# Side-chain swaps in a nanobody against a HicB-like antitoxin

The target is a HicB-like antitoxin domain-containing protein from Pseudomonadota, or possibly one domain of it: MIYPIVIETGSETRAFSVIVPDLPGCFSAGDTFDESVNCAAEAITSWIEEAIENGQNVPFPSSLDQLRAGSEWIGPDWIWGFVAVNPALFDESVERIKITLPRRILARLDRRARKENETRSGMIAKLALTV

The starting nanobody, numbered sequentially like the target: QVQLQESGGGLVQPGGSLRLSCAASGSISRHNMMGWYRQTPGNQRELVATITIGGLKYYADSLKGRFTISRENAENTVYLQMNSLKPEDTAIYYCKYQQSLSRSGYAKYWGQGTQVTVSS

Backbone model:
Amino acid sequence: MIYPIVIETGSETRAFSVIVPDLPGCFSAGDTFDESVNCAAEAITSWIEEAIENGQNVPFPSSLDQLRAGSEWIGPDWIWGFVAVNPALFDESVERIKITLPRRILARLDRRARKENETRSGMIAKLALTV
Amino acid sequence: QVQLQESGGGLVQPGGSLRLSCAASGSISRHNMMGWYRQTPGNQRELVATITIGGLKYYADSLKGRFTISRENAENTVYLQMNSLKPEDTAIYYCKYQQSLSRSGYAKYWGQGTQVTVSS
């Protein structure tokens, strides 16, 4: 999946800022162009993961032409780009796995799972989603 | 940490205007975006508008043209000018502060909310 992004060009006194028109509130920034774009992929992934966890629809990417038409983001201060996201991000199928943990660490995991009313697998998934 | 103080809500007649403000204080990142969300009873918070520290603005499609977001970077304050208000704009309006993953780590902070009521 490839999302169009809008980049505000930065300066010595201003960061390069990125928004994703199809993903309201998705934001990244950096002191350089490359930094801002590299962070955009992570920001998009985090936005989509949060939306899925909350049961919200994830908007399909719009075409660049549609987004630029009627947009105020035209001209030398604005750069349009694209960020690819891993399609597996949308895969909710389950896999069985085997893992090995130190006994002390496993006890900590199970204690936290009980406290939060989770299964062991549920607790692992919850921790993986924590930022 | 970042603290947010909202103000400017209240009761207004249909067709009227309000200006919300939100001042951010604390450890402010130069890689930030501030914005406004609103929530009606029984619904999730929905985005109203955002503005990056560089001035890049985004508006929810349904609100475009009636609401204007702006910010004063020297004071780390964001404003929402709401014109032509309708009863369906009645909600709690929340200020949100976000900072980028690239420098200070990802963080987001919410204000306490300010009530806007549009009624005769």
């Amino acid at each position: 999946m490839i999302y169009p992004i809008v980049i505000e060009t930065g300066s010595e006194t201003r960061a390069f800022s990125v928004i994703v028109p199809d993903l309201p509130g998705c934001f990244s920034a950096g002191d350089t162009f490359d930094e801002s774009v590299n962070c955009a992929a992570e920001a998009i992934t985090s936005w989509i993961e949060e939306a899925i966890e909350n049961g919200q629809n994830v908007p399909f990417p719009s075409s660049l032409d549609q987004l630029r038409a009627g947009s105020e983001w035209i001209g030398p201060d604005w750069i349009w780009g694209f960020v690819a996201v891993n399609p597996a991000l949308f895969d909710e199928s389950v896999e069985r796995i085997k893992i090995t943990l130190p006994r002390r660490i496993l006890a900590r995991l199970d204690r936290r799972a009980r406290k939060e009313n989770e299964t062991r697998s549920g607790m692992i998934a919850k921790l993986a989603l924590t930022v | 940490q970042v603290q947010l103080q909202e103000s400017g809500g209240g009761l207004v007649q249909p067709g009227g205007s309000l200006r919300l403000s939100c001042a951010a204080s604390g450890s402010i990142s130069r890689h930030n975006m501030m914005g406004w969300y609103r929530q009606t009873p029984g619904n999730q918070r929905e985005l109203v508008a955002t503005i990056t520290i560089g001035g890049l603005k985004y508006y929810a499609d349904s609100l475009k043209g009636r609401f204007t977001i702006s910010r004063e970077n020297a004071e780390n304050t964001v404003y929402l000018q709401m014109n032509s208000l309708k009863p369906e704009d009645t909600a709690i309006y929340y200020c949100k502060y976000q900072q980028s993953l690239s420098r200070s780590g990802y963080a987001k902070y919410w204000g306490q909310g300010t009530q806007v009521t549009v009624s005769s």

All structures and binding effects here are inferred by computation, and none has been observed experimentally.

## S to Y at position 102

The binder's S102, in CDR3, rests against the target's E35. What does a large aromatic side chain do here?

Result: The swap is predicted to be tolerated, with no real change, and the starting design remains the current lead. Y102 hydrogen-bonds to the target's E35 and packs against E35 and C39, while the binder's H31 loses touch with the target's A15. Gain and loss may cancel.

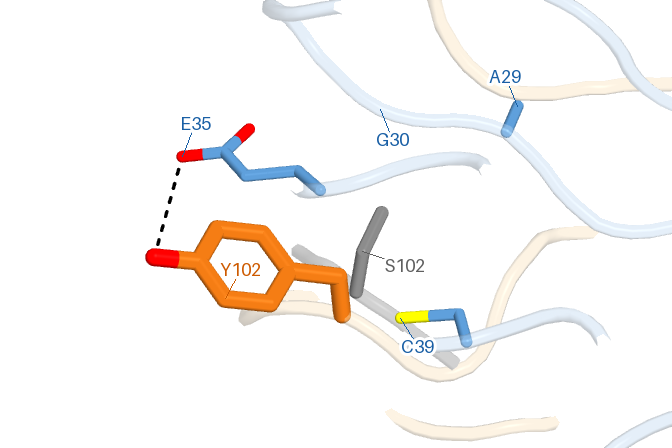
S to Y at position 102 near the target's E35 and C39, with the old side chain gray, the new one orange and target residues blue. Throughout, dashed lines are the polar contacts of just the one model drawn; the text follows the consensus of the predictions, so the two can differ.

## G to K at position 54

The binder's G54, in CDR2, only grazes the target's E8 and R14. How does a long, positive side chain fare?

Result: This variant comes out behind in the prediction and is dropped. Yet K54 packs against the target's E8, R14 and A15 and hydrogen-bonds to the A15 backbone. The loop may depend on glycine's small size or backbone freedom.

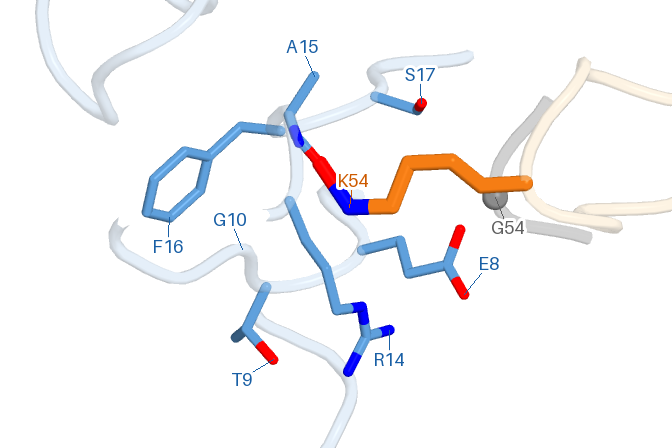
G to K at position 54, with the target's E8, R14 and A15.

## S to I at position 102

What if the binder's S102, lying against the target's E35, becomes branched and hydrophobic?

Result: The prediction is essentially level, so serine stays. I102 trades the target's E35 for C39, on a helix. With serine, tyrosine and isoleucine performing alike, this position probably contributes little.

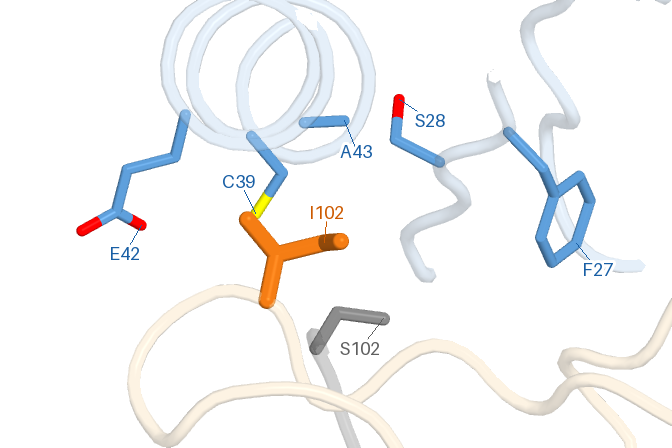
S to I at position 102 near the target's C39, with the old binder laid onto the new pose.

## Y to K at position 58

In CDR2, the binder's Y58 lies against the target's I19, P21, P24 and W73 and hydrogen-bonds to the P21 backbone. Can lysine do the same job?

Result: Lysine is predicted to destabilize the complex, and tyrosine is kept. K58 merely brushes the target's P21 and W73. A slender, charged chain is probably a poor substitute for a flat ring on this nonpolar patch.

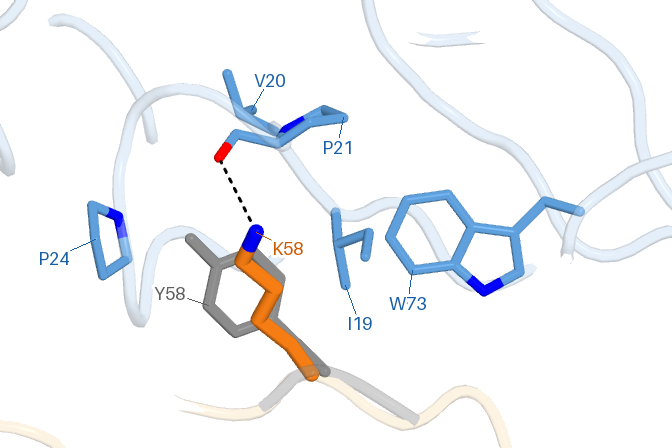
Y to K at position 58, with the target's I19, P21, P24 and W73.

## T to H at position 52 and R to Y at position 103

The binder's T52, in CDR2, sits against the target's strand residues S17 and F27, while its R103, in CDR3, has no lasting contact. What happens when both become rings?

Result: The pair is predicted to be severely damaging and is discarded. No reliable bound arrangement emerges, so there are no new contacts to interpret. Histidine might crowd the strands, but neither swap can be blamed individually.

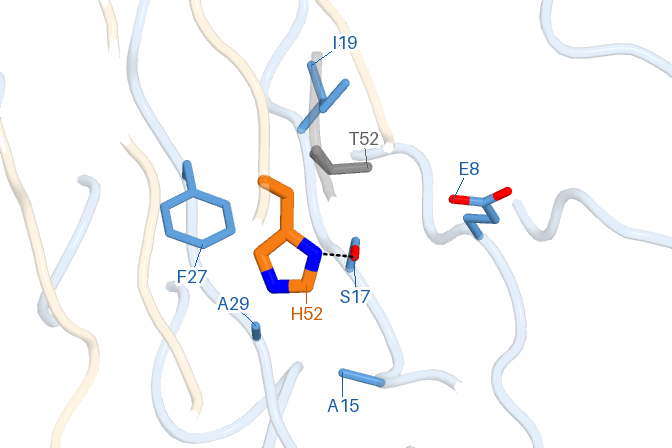
T to H at position 52, with the target's S17 and F27.

## R to H at position 30, T to A at 52, Y to S at 58 and S to G at 102

The binder's R30, in CDR1, forms a salt bridge with the target's D31. Its T52 meets the target's S17 and F27, Y58 covers the patch around P21, and S102 touches E35. What comes of shrinking all four?

Result: The variant falls behind the current lead in the prediction and is set aside. H30 hydrogen-bonds to the target's D31, but A52, S58 and G102 make only glancing contacts. Lost packing is a plausible cause, though no single swap is isolated.

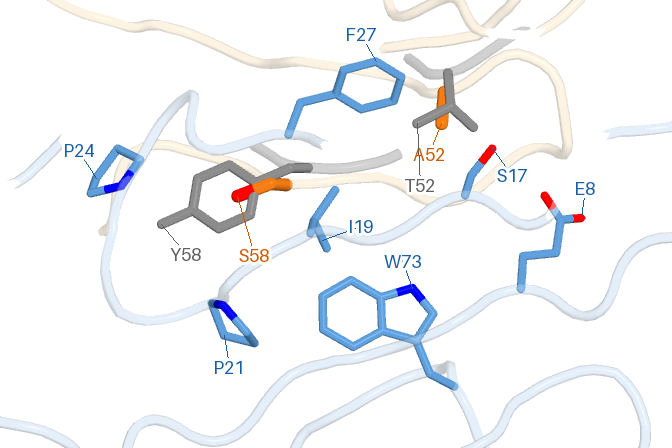
Y to S at position 58 and T to A at position 52, with the target's S17, I19, P21 and F27.

## H to K at position 31

The binder's H31, in CDR1, packs against the target's A15, A29 and G30 and hydrogen-bonds to D31. How does lysine compare?

Result: Lysine comes out ahead in the prediction, and this variant becomes the current lead. K31 still packs against the target's A29 and G30 and forms salt bridges with D31 and E35. The binder's K57 also gains a backbone hydrogen bond to the target's W73. A full positive charge likely suits the two acidic residues better than mostly neutral histidine.

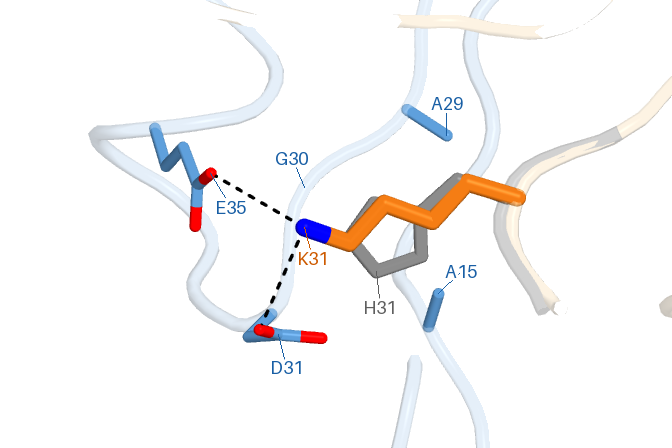
H to K at position 31, with the target's A29, G30, D31 and E35.

## Y to F at position 58

The binder's Y58 both covers the target's nonpolar patch and hydrogen-bonds to the P21 backbone. What does removing its hydroxyl do?

Result: Phenylalanine is predicted to be tolerated, offering no advantage, so tyrosine remains. F58 loses the hydrogen bond but still packs against the target's I19, P21, P24 and W73. Together with the lysine variant, this suggests that the ring is what matters.

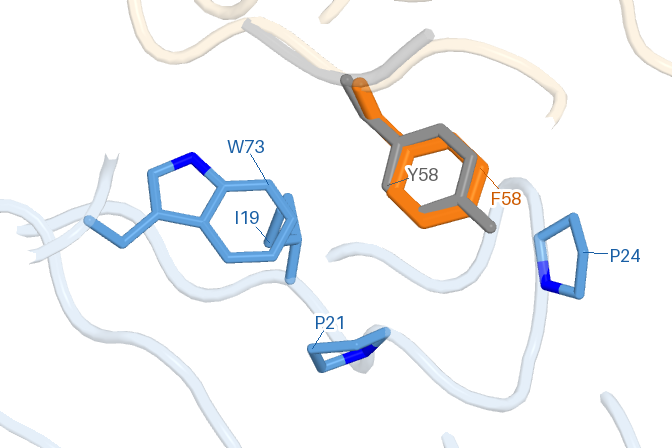
Y to F at position 58, with the target's I19, P21, P24 and W73.

## G to F at position 55 and K to R at position 57

In CDR2, the binder's G55 skims the target's E8, and its K57 hydrogen-bonds through the backbone to the target's W73. What follows when both grow?

Result: Together the swaps are predicted to stabilize the complex, and both join the current lead. F55 only brushes the target's R14 and W78, and R57 keeps the backbone bond. Between them, the binder's L56 now packs against the target's V6. The loop may be better seated, though the credit cannot be divided.

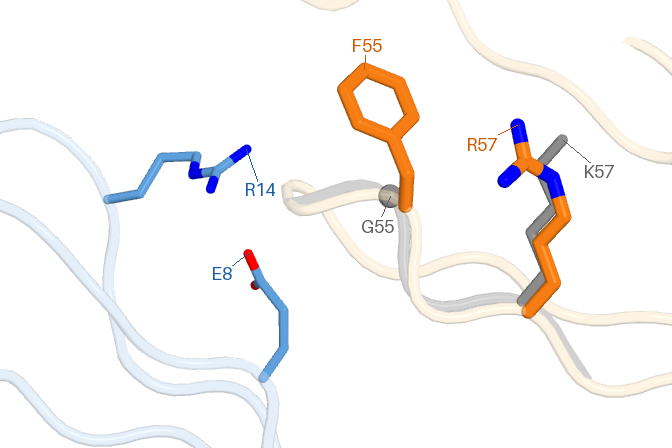
K to R at position 57 and G to F at position 55, with the target's E8 and R14.

## G to R at position 54

The binder's G54 now lies lightly against the target's E8, R14 and W78. How does arginine fare among these mixed charges?

Result: Arginine is predicted to destabilize the complex greatly, so glycine stays. R54 packs against the target's E8 and R14, hydrogen-bonds to the T9 backbone and forms a salt bridge with D77. However, it brings positive charge near R14, and the binder's L56 loses the target's V6. Repulsion may add to the cost of giving up glycine.

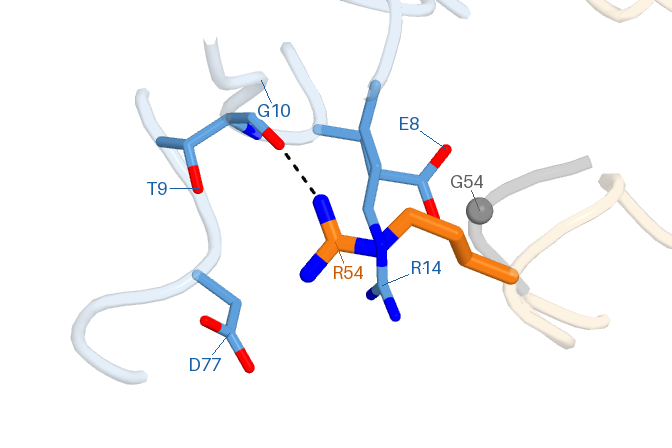
G to R at position 54, with the target's E8, T9, R14 and D77.

## G to A at position 54, F to L at 55, Y to Q at 58 and S to Y at 104

The binder's G54 and F55 both graze the target's R14 and W78, its Y58 covers the nonpolar patch, and its S104, in CDR3, has no regular partner. What do these four swaps do together?

Result: This variant comes out far behind in the prediction and is dropped. A54 packs against the target's R14, L55 holds no contact, Q58 only skims the patch, and Y104 brushes the target's E42 and V131. The binder's K64 gains a salt bridge with the target's E72, while L56 loses V6. Losing the glycine and the ring at 58 could both contribute.

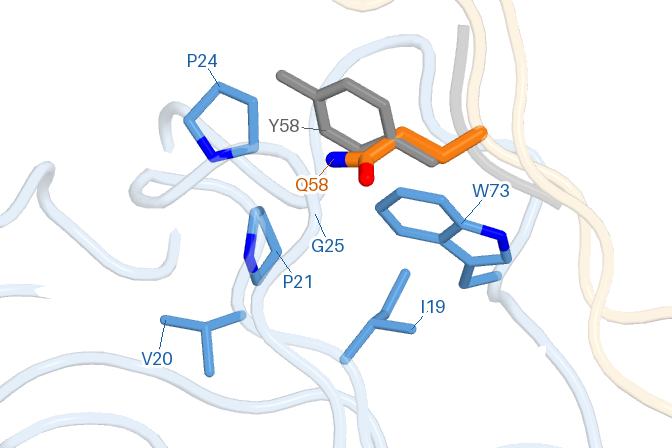
Y to Q at position 58, with the target's I19, P21, P24 and W73.

## S to R at position 100

The binder's S100, in CDR3, packs against the target's S28 and A29 and hydrogen-bonds to the A29 backbone. What does arginine change?

Result: The prediction hardly moves, and the current lead stands. R100 keeps the backbone bond, reaches the target's C39 and forms a salt bridge with E35. The binder's Q98 exchanges its hydrogen bond to the target's G25 backbone for packing against F27. Since the binder's K31 already pairs with E35, another bridge may add little.

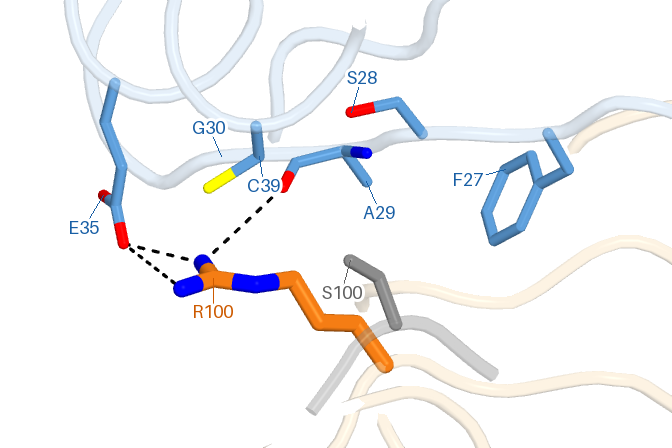
S to R at position 100, with the target's A29, E35 and C39.

## G to A at position 54

The binder's G54 makes only faint contact with the target's E8, R14 and W78. What does one added methyl group do?

Result: Alanine is predicted to be highly damaging and is not adopted. A54 lightly touches the target's E8, R14 and S17, which does not explain so large a loss. Alanine is uncharged, so repulsion cannot be the general explanation here. The loop probably needs a backbone shape or close approach that glycine alone allows.

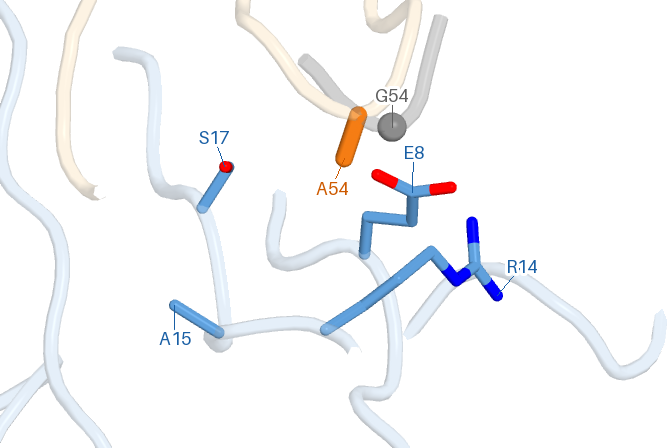
G to A at position 54, with the target's E8, R14 and S17.

## G to K at position 54, alongside K31, F55 and R57

The binder's G54 still grazes the target's E8, R14 and W78, but its neighbors have changed since lysine was first tried. How does that swap fare in this setting?

Result: The prediction puts it far behind, and glycine is retained. K54 again packs against the target's E8, R14 and A15 and bonds to the A15 backbone. Meanwhile, the binder's K31 loses the target's G30 and L56 loses V6, suggesting that the side chain disturbs the wider fit.

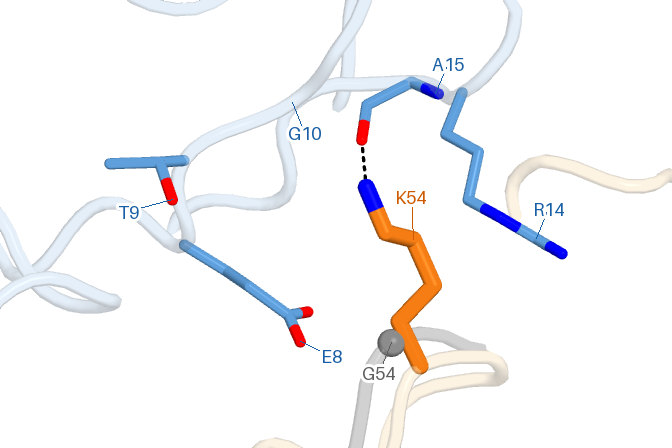
G to K at position 54, with the target's E8, R14 and A15.

## R to I at position 30, I to R at 53, Q to E at 98 and S to R at 100

In the current lead, the binder's R30 hydrogen-bonds to the target's E12 backbone, and its I53, in CDR2, brushes the target's R14 and S17. In CDR3, Q98 and S100 bond to the backbones of the target's G25 and A29, respectively. What is the combined effect?

Result: The set is predicted to be advantageous, and all four swaps enter the current lead. I30 packs against the target's R14, R53 hydrogen-bonds to the T13 backbone, E98 lies against F27, and R100 makes only light contacts. The binder's K31 gains the target's A15, while M33 loses G25, T52 loses F27 and K108 loses its salt bridge with E50. A better hold on the target's T13 to A15 loop may outweigh these losses, but no one swap can claim the gain.

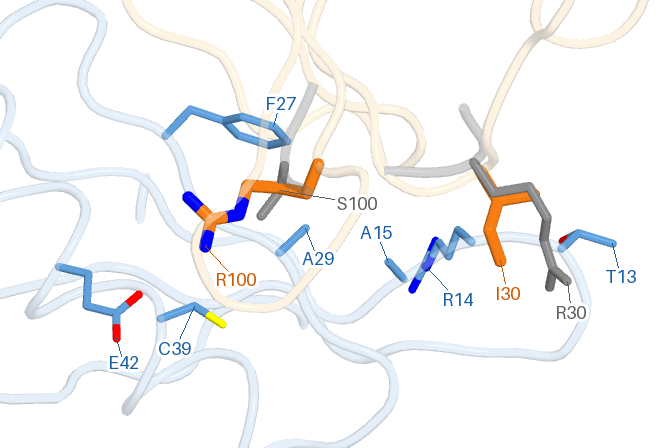
S to R at position 100 and R to I at position 30, with the target's R14, F27, A29 and C39.

## G to R at position 54, alongside I30 and R53

The backbone of the binder's G54 now hydrogen-bonds to the target's E8. What does arginine do in this arrangement?

Result: The variant comes out behind in the prediction and is not kept. R54 packs against the target's E8 without that bond. Despite small gains elsewhere, the binder's I30, R53 and L56 lose their contacts with the target's R14, T13 and E8, respectively. Once more, a side chain here appears to unseat the loop.

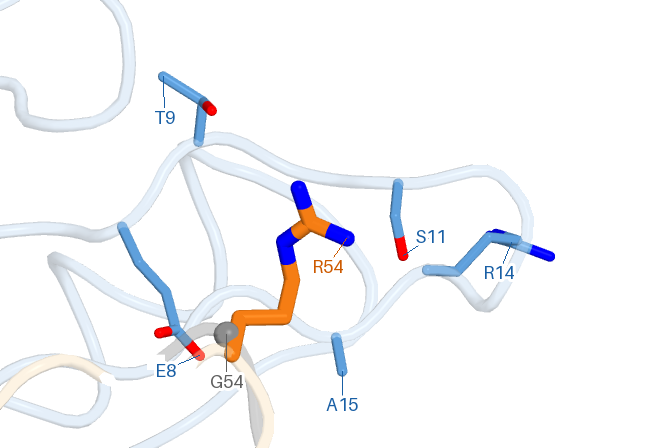
G to R at position 54, with the target's E8 and R14.

## The final design

The best design overall carries I30, K31, R53, F55, R57, E98 and R100. It comes out far ahead of the start in the prediction, with a confidently modelled interface.

Its sequence: QVQLQESGGGLVQPGGSLRLSCAASGSISIKNMMGWYRQTPGNQRELVATITRGFLRYYADSLKGRFTISRENAENTVYLQMNSLKPEDTAIYYCKYEQRLSRSGYAKYWGQGTQVTVSS

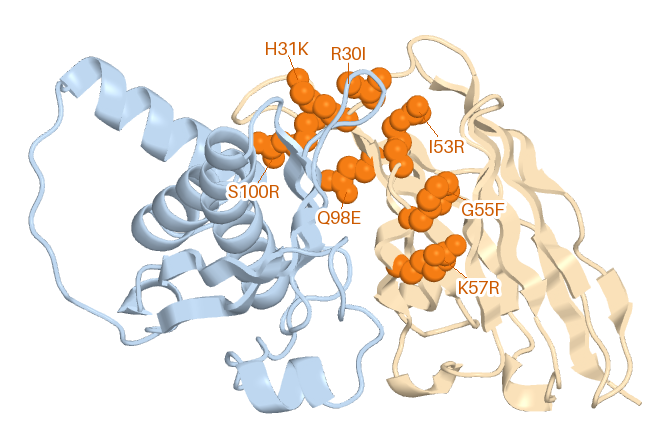
The whole final complex, with the target pale blue, the binder pale orange and side chains that differ from the start as orange spheres.

## What this target wants from a binder

The predictions favor an interface centered on CDR2. Binder position 58 needs an aromatic ring, tyrosine or phenylalanine, over the target's I19, P21, P24 and W73. The binder's L56, never itself swapped, provides hydrophobic packing against the target's V6, I19, W73 and W78. Position 54 calls for glycine, which in the final model joins the binder's T52 in hydrogen-bonding to the target's E8.

In CDR1, the predictions favor lysine at position 31, facing the target's acidic D31. The binder's F55 and R57 are supported only as a pair, and I30, R53, E98 and R100 only as a group. Position 102 accepts varied side chains without predicted benefit.

The predictions argue against any side chain at binder position 54, against losing the ring at 58, and against combining H52 with Y103. Extra contacts alone are a poor guide: lysine and arginine at 54 both add them and are still predicted to weaken binding.